The starting design was a 115-residue nanobody (VHH) that sat against a patch of loops on a leucine-rich repeat domain-containing protein from Triparma, held mainly by CDR2 and CDR3. All structures and effects described here came from a structure prediction model rather than measurement, and real binding may differ.

Target sequence: MRQVTKVVFLLNITKFGDCACMYAVNLVVVDIPEGITIIGGASFAGCSSLKEIKFPKSLTSIGSNSFDFCSSLEKVDLLHTNVRVLDGRAFRECTSLREMKVPDSLQEFGTDVFYNCSKLVPSDIDKKDNEAVVAYLRSIQ

Starting design: QLQLVESGGGLVQAGGSMRLSCAASRNIIFIPVGWHRQAPGKQRELVAKIFGTLTSYADSVKGRFTISRDNTKNTVYLQMNSLKVEDTAVYYCAAEDYRDRREYWGQGTQVTVSS

This is the structural model for those sequences.
Amino acid sequence: MRQVTKVVFLLNITKFGDCACMYAVNLVVVDIPEGITIIGGASFAGCSSLKEIKFPKSLTSIGSNSFDFCSSLEKVDLLHTNVRVLDGRAFRECTSLREMKVPDSLQEFGTDVFYNCSKLVPSDIDKKDNEAVVAYLRSIQ
Amino acid sequence: QLQLVESGGGLVQAGGSMRLSCAASRNIIFIPVGWHRQAPGKQRELVAKIFGTLTSYADSVKGRFTISRDNTKNTVYLQMNSLKVEDTAVYYCAAEDYRDRREYWGQGTQVTVSS
Repeated sequence: MRQVTKVVFLLNITKFGDCACMYAVNLVVVDIPEGITIIGGASFAGCSSLKEIKFPKSLTSIGSNSFDFCSSLEKVDLLHTNVRVLDGRAFRECTSLREMKVPDSLQEFGTDVFYNCSKLVPSDIDKKDNEAVVAYLRSIQ
Repeated sequence: QLQLVESGGGLVQAGGSMRLSCAASRNIIFIPVGWHRQAPGKQRELVAKIFGTLTSYADSVKGRFTISRDNTKNTVYLQMNSLKVEDTAVYYCAAEDYRDRREYWGQGTQVTVSS
């Protein structure tokens, strides 16, 4: 089922709304507008066809469950953002996620951010230990 | 705000099959629902999860267990085939409502697999 692949919100907003694209199963590519500082909770939960997402430099936090069940998402690049917070379960069930770049500003985590991200880190790194996952990702970027 | 009631547990011989049901008190189409289990002396573990048509399984049950839903009955099922003694546990249904940010749990149903 073909769907709109780009989301446009009202001018002068800084938050991509909670649950805004929840279960948008045909959404393949997303370009988050510059000026957005917060990706709201569960905003892309269940976007199972999402393969590519671009994050604005203005981004400071990724809300809980934002990419929960984004099972086709392969790469996440936050390197040039100001992200400080990855909230709980933000990338849970991102089972295809194999590359993630994180900025120096990243310092706060909710629980289980990378639960079942089976391709993201070597098997000897505990995916329930967010600090260990991020330390690994920084070591290879 | 959401009540979950499990049913279908009981005693079954190894190699047998059993289906568990989780009836929800309201529409759960956009709510992730999972089956968890806790064997005696062990930590509770996620067995299977469904969100709309999206499913995931623990490695220990892949190929043997199938999670499904009937939205007209607000019910999630766990079909368990080729049961092993190590599948013996209390099985719990749990839902994660993204909008109110709460987890809801049933009271559990015992599954006992005898050799």

Residues are numbered sequentially along each chain, not by an antibody scheme. The binder's Phe30, Phe51 and Leu54 covered a largely hydrophobic target surface built around Met22, Tyr23, Gly46 and Phe69. The binder's Tyr98 also lay against the target's Met22 and hydrogen-bonded to its Asp68. On the charged side of the site, binder Glu96 formed a salt bridge with target Arg92.

The first mutant, S56I in CDR2, was predicted to bind more weakly than the starting design. Ser56 had hydrogen-bonded to the target's Glu93, whereas isoleucine only rested against Glu93 and Phe69. The added nonpolar contact apparently did not repay the lost bond, and serine stayed.

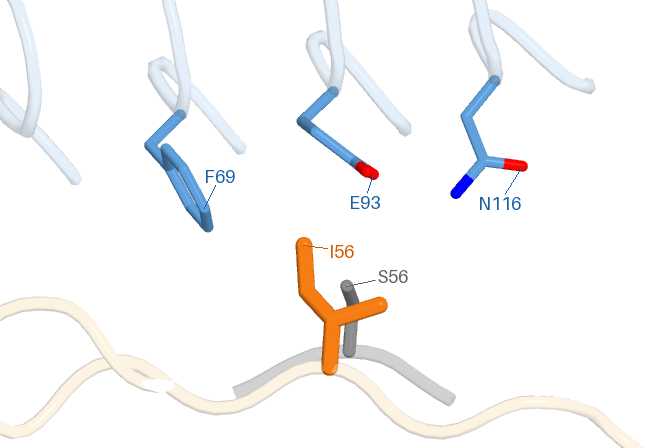
S56I beside target Phe69, Glu93 and Asn116, with the old side chain gray, the new one orange and target residues blue. In every panel, a dashed line is a polar contact in that particular model; a bond that most other predictions lack is treated as absent in the text.

With T53D in CDR2 and R101K in CDR3, the modelled interaction got stronger. Asp53 kept the backbone hydrogen bond to the target's Tyr23 but lost the side-chain bond that threonine had made. Lys101 formed a salt bridge with the target's Asp18, which arginine had only grazed. That bridge may explain the gain, although the edits were not separated. This mutant became the working design.

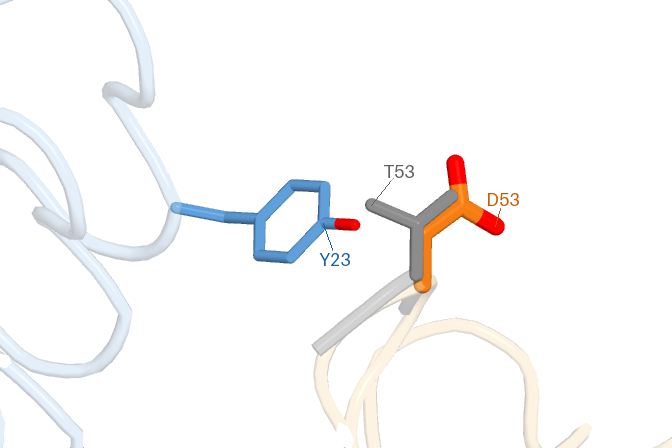
T53D beside target Tyr23.

E96Q, in CDR3, was computed to be highly unfavorable. In the working design Glu96 bridged to the target's Arg89 and Arg92, and with a neutral amide in its place the binder could not be reliably positioned. The negative charge seemed to matter despite the target's Asp68 lying close by.

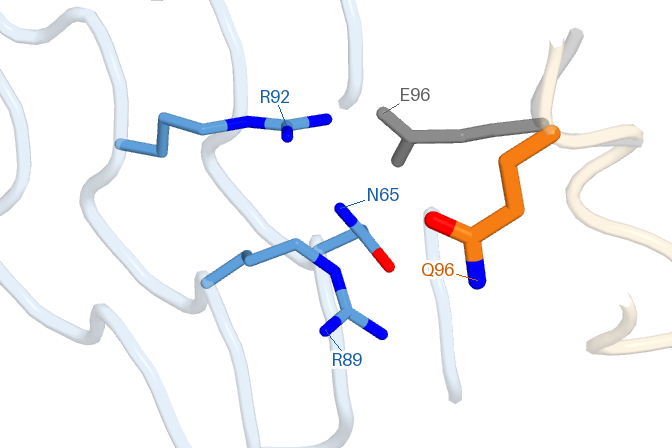
E96Q with target Asn65, Arg89 and Arg92.

The D53Y edit weakened the modelled interaction and was dropped. Aspartate and tyrosine made the same backbone hydrogen bond to the target's Tyr23, so the contacts did not explain the difference.

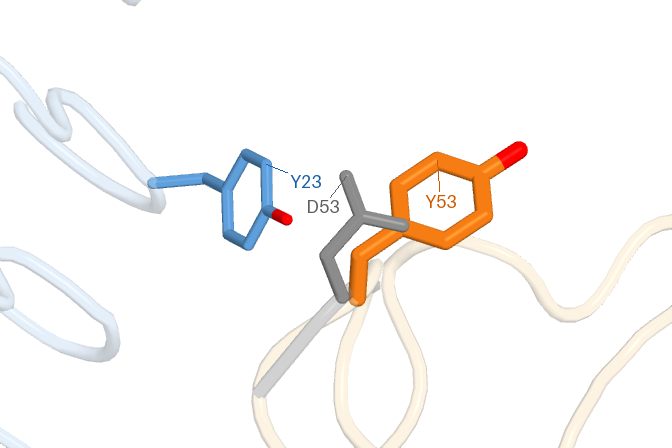
D53Y next to target Tyr23.

A mutant combining S56R and E96T was predicted to bind far more weakly, and no dependable complex emerged. It removed both the serine bonded to the target's Glu93 and the acid paired with its Arg89 and Arg92. Losing that acid had already been costly, so the effect of the new arginine remained unknown.

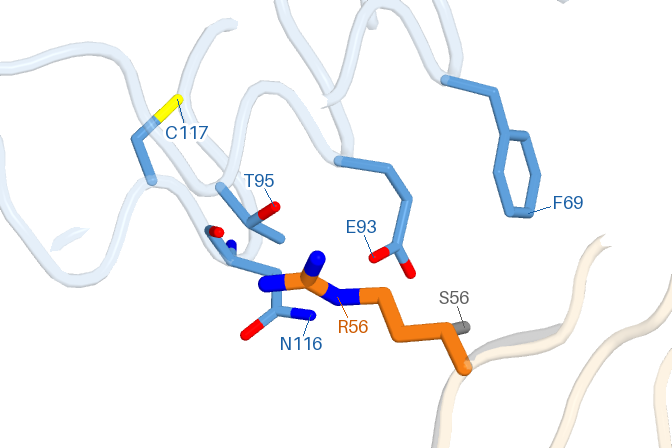
S56R, laid onto the earlier design's pose, near target Phe69, Glu93 and Asn116.

F51K, in CDR2, made the modelled interaction much weaker. Phe51 had sat among the target's Met22, Tyr23, Ala45, Gly46 and Phe69. The mutant docked differently, with lysine against the target's Cys19 and Met22 and hydrogen-bonded to the Met22 backbone. A flexible, charged side chain was probably a poor substitute for a ring in such nonpolar surroundings.

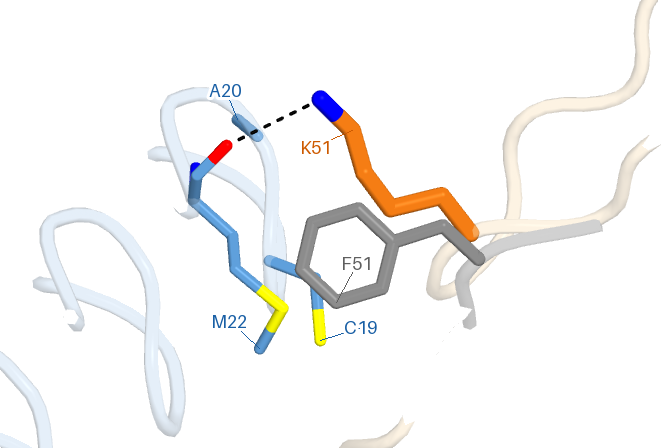
F51K with target Cys19, Ala20 and Met22, the old binder laid onto the new pose.

Together, P32V in CDR1 and R99Q in CDR3 were computed to be favorable. Pro32 had made no lasting contact, but valine reached the target's Phe69, while Gln99 largely gave up arginine's contact with the target's Cys19. Elsewhere, binder Lys49 gained a salt bridge to target Glu93. The extra packing and ion pair plausibly helped, though neither edit could be credited alone. Both entered the working design.

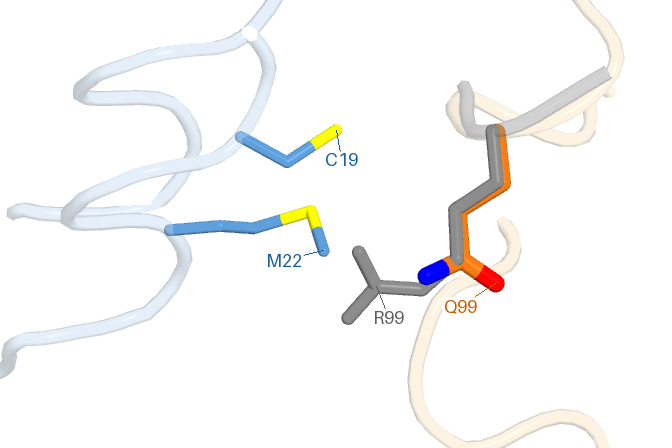
R99Q beside target Cys19 and Met22.

The CDR3 pair E96D and Q99G was predicted to weaken binding greatly. Asp96 still bridged to the target's Arg92, and glycine lost only a glancing contact with its Cys19. These small changes did not account for so large an effect, though the shorter acid or a more flexible loop may have contributed.

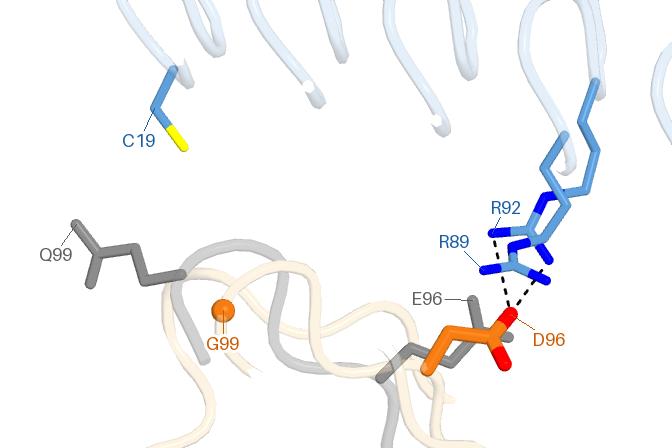
E96D and Q99G with target Cys19, Arg89 and Arg92.

With L54I in CDR2, the modelled interaction got far weaker. Isoleucine retained leucine's contacts with the target's Gly46, Ser48 and Phe69 but no longer reached Tyr23. Since the two side chains differ only in branching, this position appeared to depend on shape as well as hydrophobicity.

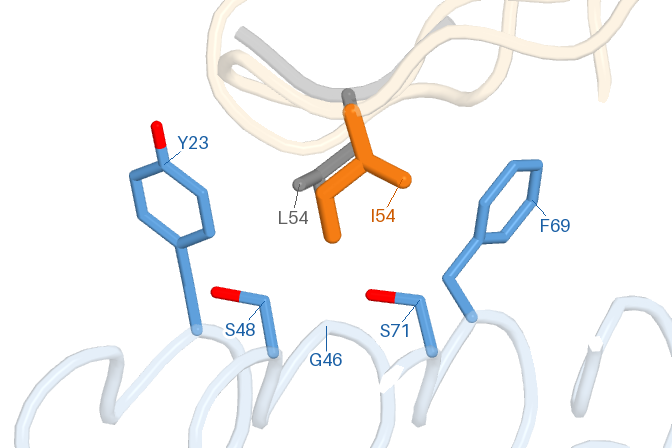
L54I among target Tyr23, Gly46, Ser48 and Phe69.

Combining F51D with L54T was computed to be very unfavorable, and the binder's placement became uncertain. Two side chains that had covered the target's Tyr23, Gly46 and Phe69 were now smaller and polar, which presumably dismantled the hydrophobic center of the interface.

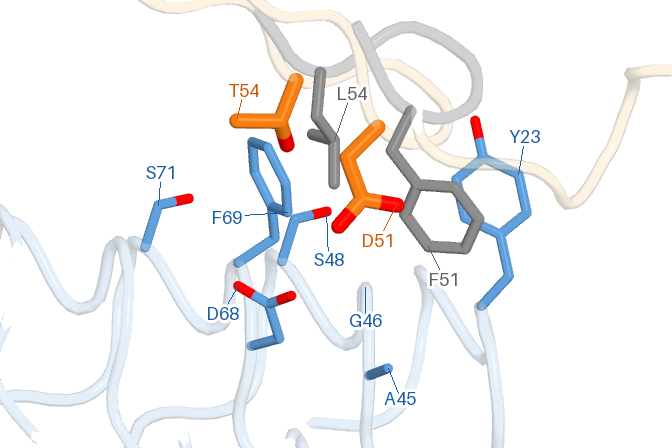
F51D and L54T, laid onto the earlier design's pose, near target Tyr23, Gly46 and Phe69.

The mutant carrying V32W and S56N was predicted to bind much more weakly and gave no trustworthy binding mode. Val32 had touched the target's Phe69, and Ser56 by now bonded to both its Glu93 and Asn116. Tryptophan may have been too bulky, or asparagine may have upset those bonds.

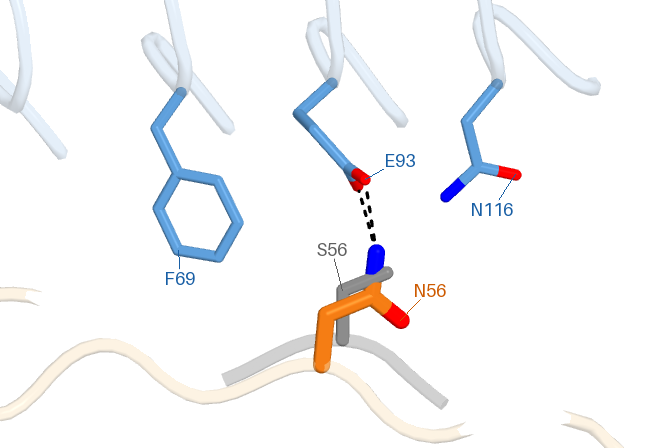
S56N with target Phe69, Glu93 and Asn116.

G52Q, in CDR2, strengthened the modelled interaction. Glycine had scarcely reached the target's Tyr23, whereas glutamine lay against it. The neighboring binder Asp53 also exchanged its backbone hydrogen bond to Tyr23 for a side-chain one. Fuller coverage of this tyrosine was the likely benefit, and the edit joined the working design.

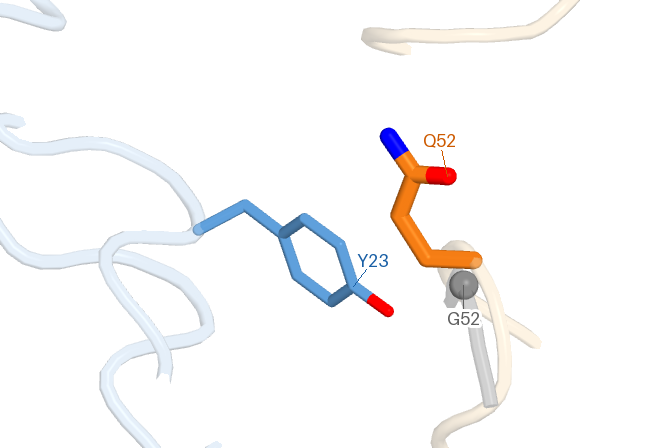
G52Q beside target Tyr23.

The double edit L54A and S56A was computed to be strongly unfavorable, leaving the binder without a reliable position. Alanines could supply neither leucine's reach across the target's Tyr23 and Phe69 nor the hydroxyl bonded to its Glu93 and Asn116. Either loss could have contributed.

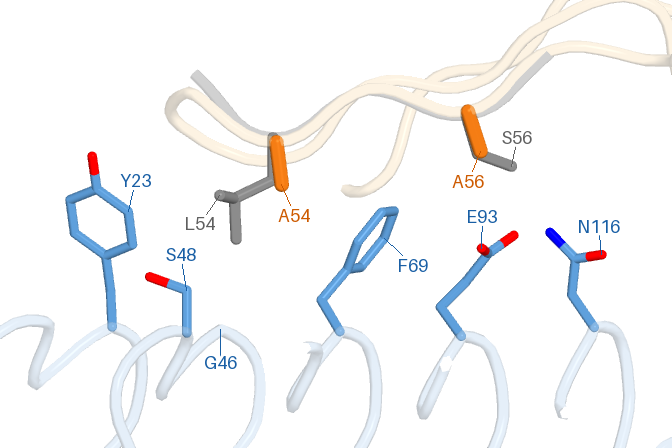
L54A and S56A, laid onto the earlier design's pose, near target Tyr23, Phe69, Glu93 and Asn116.

Predicted binding fell sharply with F51L and L54D. Each new side chain retained only the target's Phe69, and binder Asp53 lost its hydrogen bond to target Tyr23. Binder Phe30 and Gln99 gained contacts with the target's Tyr23 and Met22, respectively, but these evidently did not compensate.

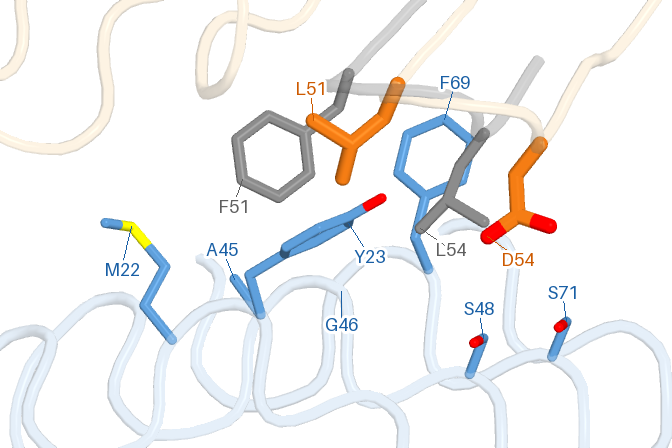
F51L and L54D among target Met22, Tyr23, Gly46 and Phe69.

When V32L was paired with L54W, the modelled interaction got much weaker, and the complex could not be predicted with confidence. Both original residues had rested on the target's Phe69, so enlarging them together may have crowded that surface.

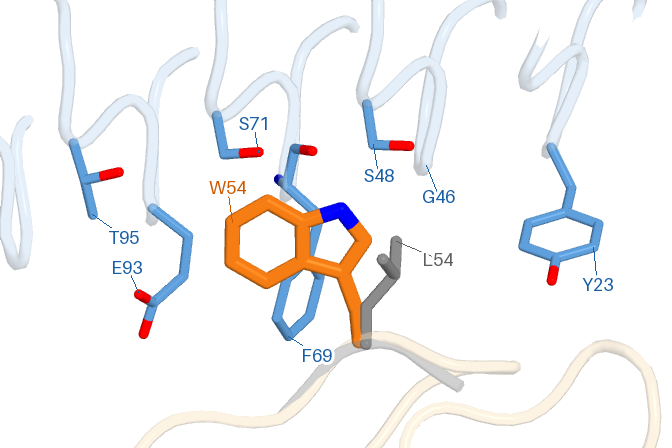
L54W, laid onto the earlier design's pose, near target Tyr23, Gly46, Ser48 and Phe69.

F51L alone gave a mutant predicted to bind more weakly. Leucine kept contact with the target's Phe69 but lost Met22, Tyr23 and Gly46, suggesting that the broad ring was needed to span the patch. The loss was milder than with L54D added, which implied that the aspartate had carried its own cost.

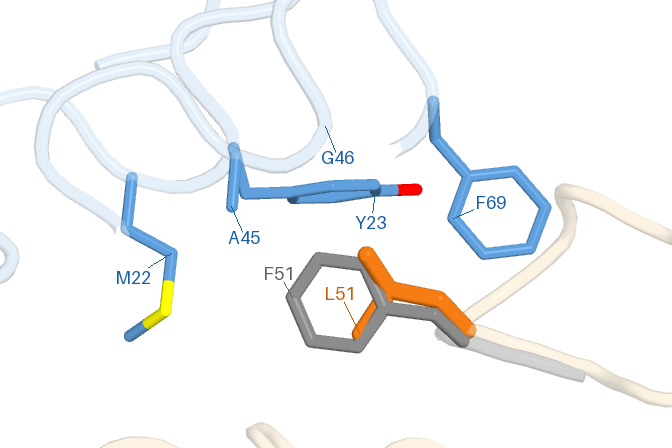
F51L with target Met22, Tyr23, Gly46 and Phe69.

K49R, in CDR2, left the modelled interaction essentially unchanged. Arginine preserved the salt bridge to the target's Glu93 and the contacts with its Phe69 and like-charged Arg92, although binder Val32 lost touch with Phe69. Either basic residue seemed to serve, and the working design kept lysine.

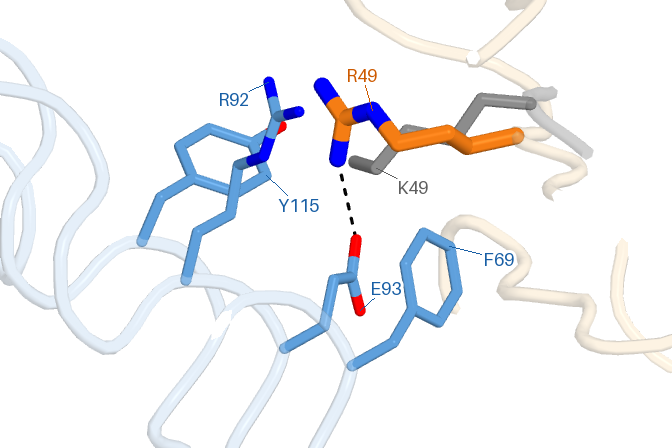
K49R near target Phe69, Arg92, Glu93 and Tyr115.

S56D was computed to be highly unfavorable. Aspartate still hydrogen-bonded to the target's Asn116, but in place of serine's bond to Glu93 it set one carboxylate against another. Repulsion between the two was the probable cause.

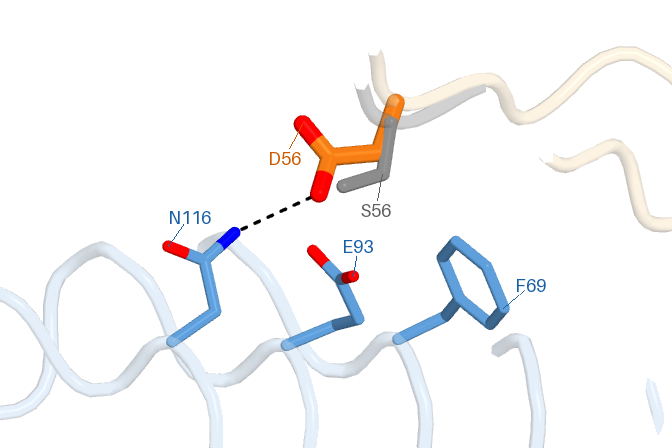
S56D beside target Phe69, Glu93 and Asn116.

The best design overall was therefore the one reached with G52Q. It carried P32V, G52Q, T53D, R99Q and R101K, had a confidently modelled interface, and was predicted to bind far more tightly than the starting design.

Final design: QLQLVESGGGLVQAGGSMRLSCAASRNIIFIVVGWHRQAPGKQRELVAKIFQDLTSYADSVKGRFTISRDNTKNTVYLQMNSLKVEDTAVYYCAAEDYQDKREYWGQGTQVTVSS

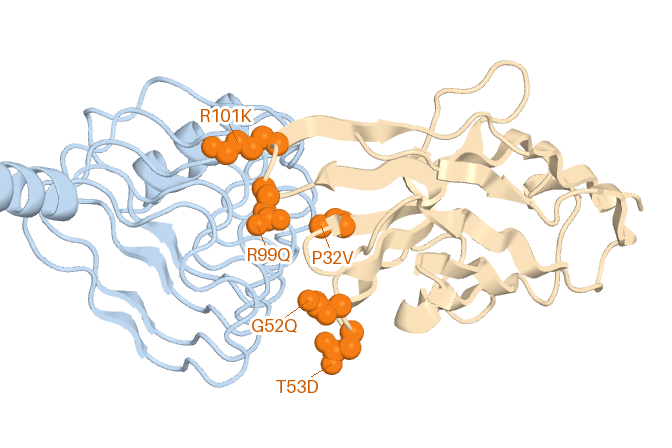
The final complex, with the target pale blue, the binder pale orange and side chains that differ from the start as orange spheres.

Overall, the predictions favored a binder that covered the target's Met22, Tyr23, Gly46 and Phe69 with closely fitted hydrophobic side chains, namely phenylalanine at binder position 51 and leucine at 54. Glutamine at 52 extended this coverage, as did valine at 32, although valine was introduced only alongside another edit. Binder Phe30 and Tyr98 also lay on the target's Met22, and framework Leu46 on its Tyr115, but none of the three was varied.

Around that center, the predictions favored matched polar partners: glutamate at binder position 96 for the target's Arg89 and Arg92, a small serine at 56 for its Glu93 and Asn116, lysine or arginine at 49 for Glu93, and probably lysine at 101 for Asp18. They weighed against shrinking, reshaping or charging the binder's side chains at 51 and 54, neutralizing 96, replacing aspartate with tyrosine at 53, and placing a nonpolar or, above all, an acidic residue at 56.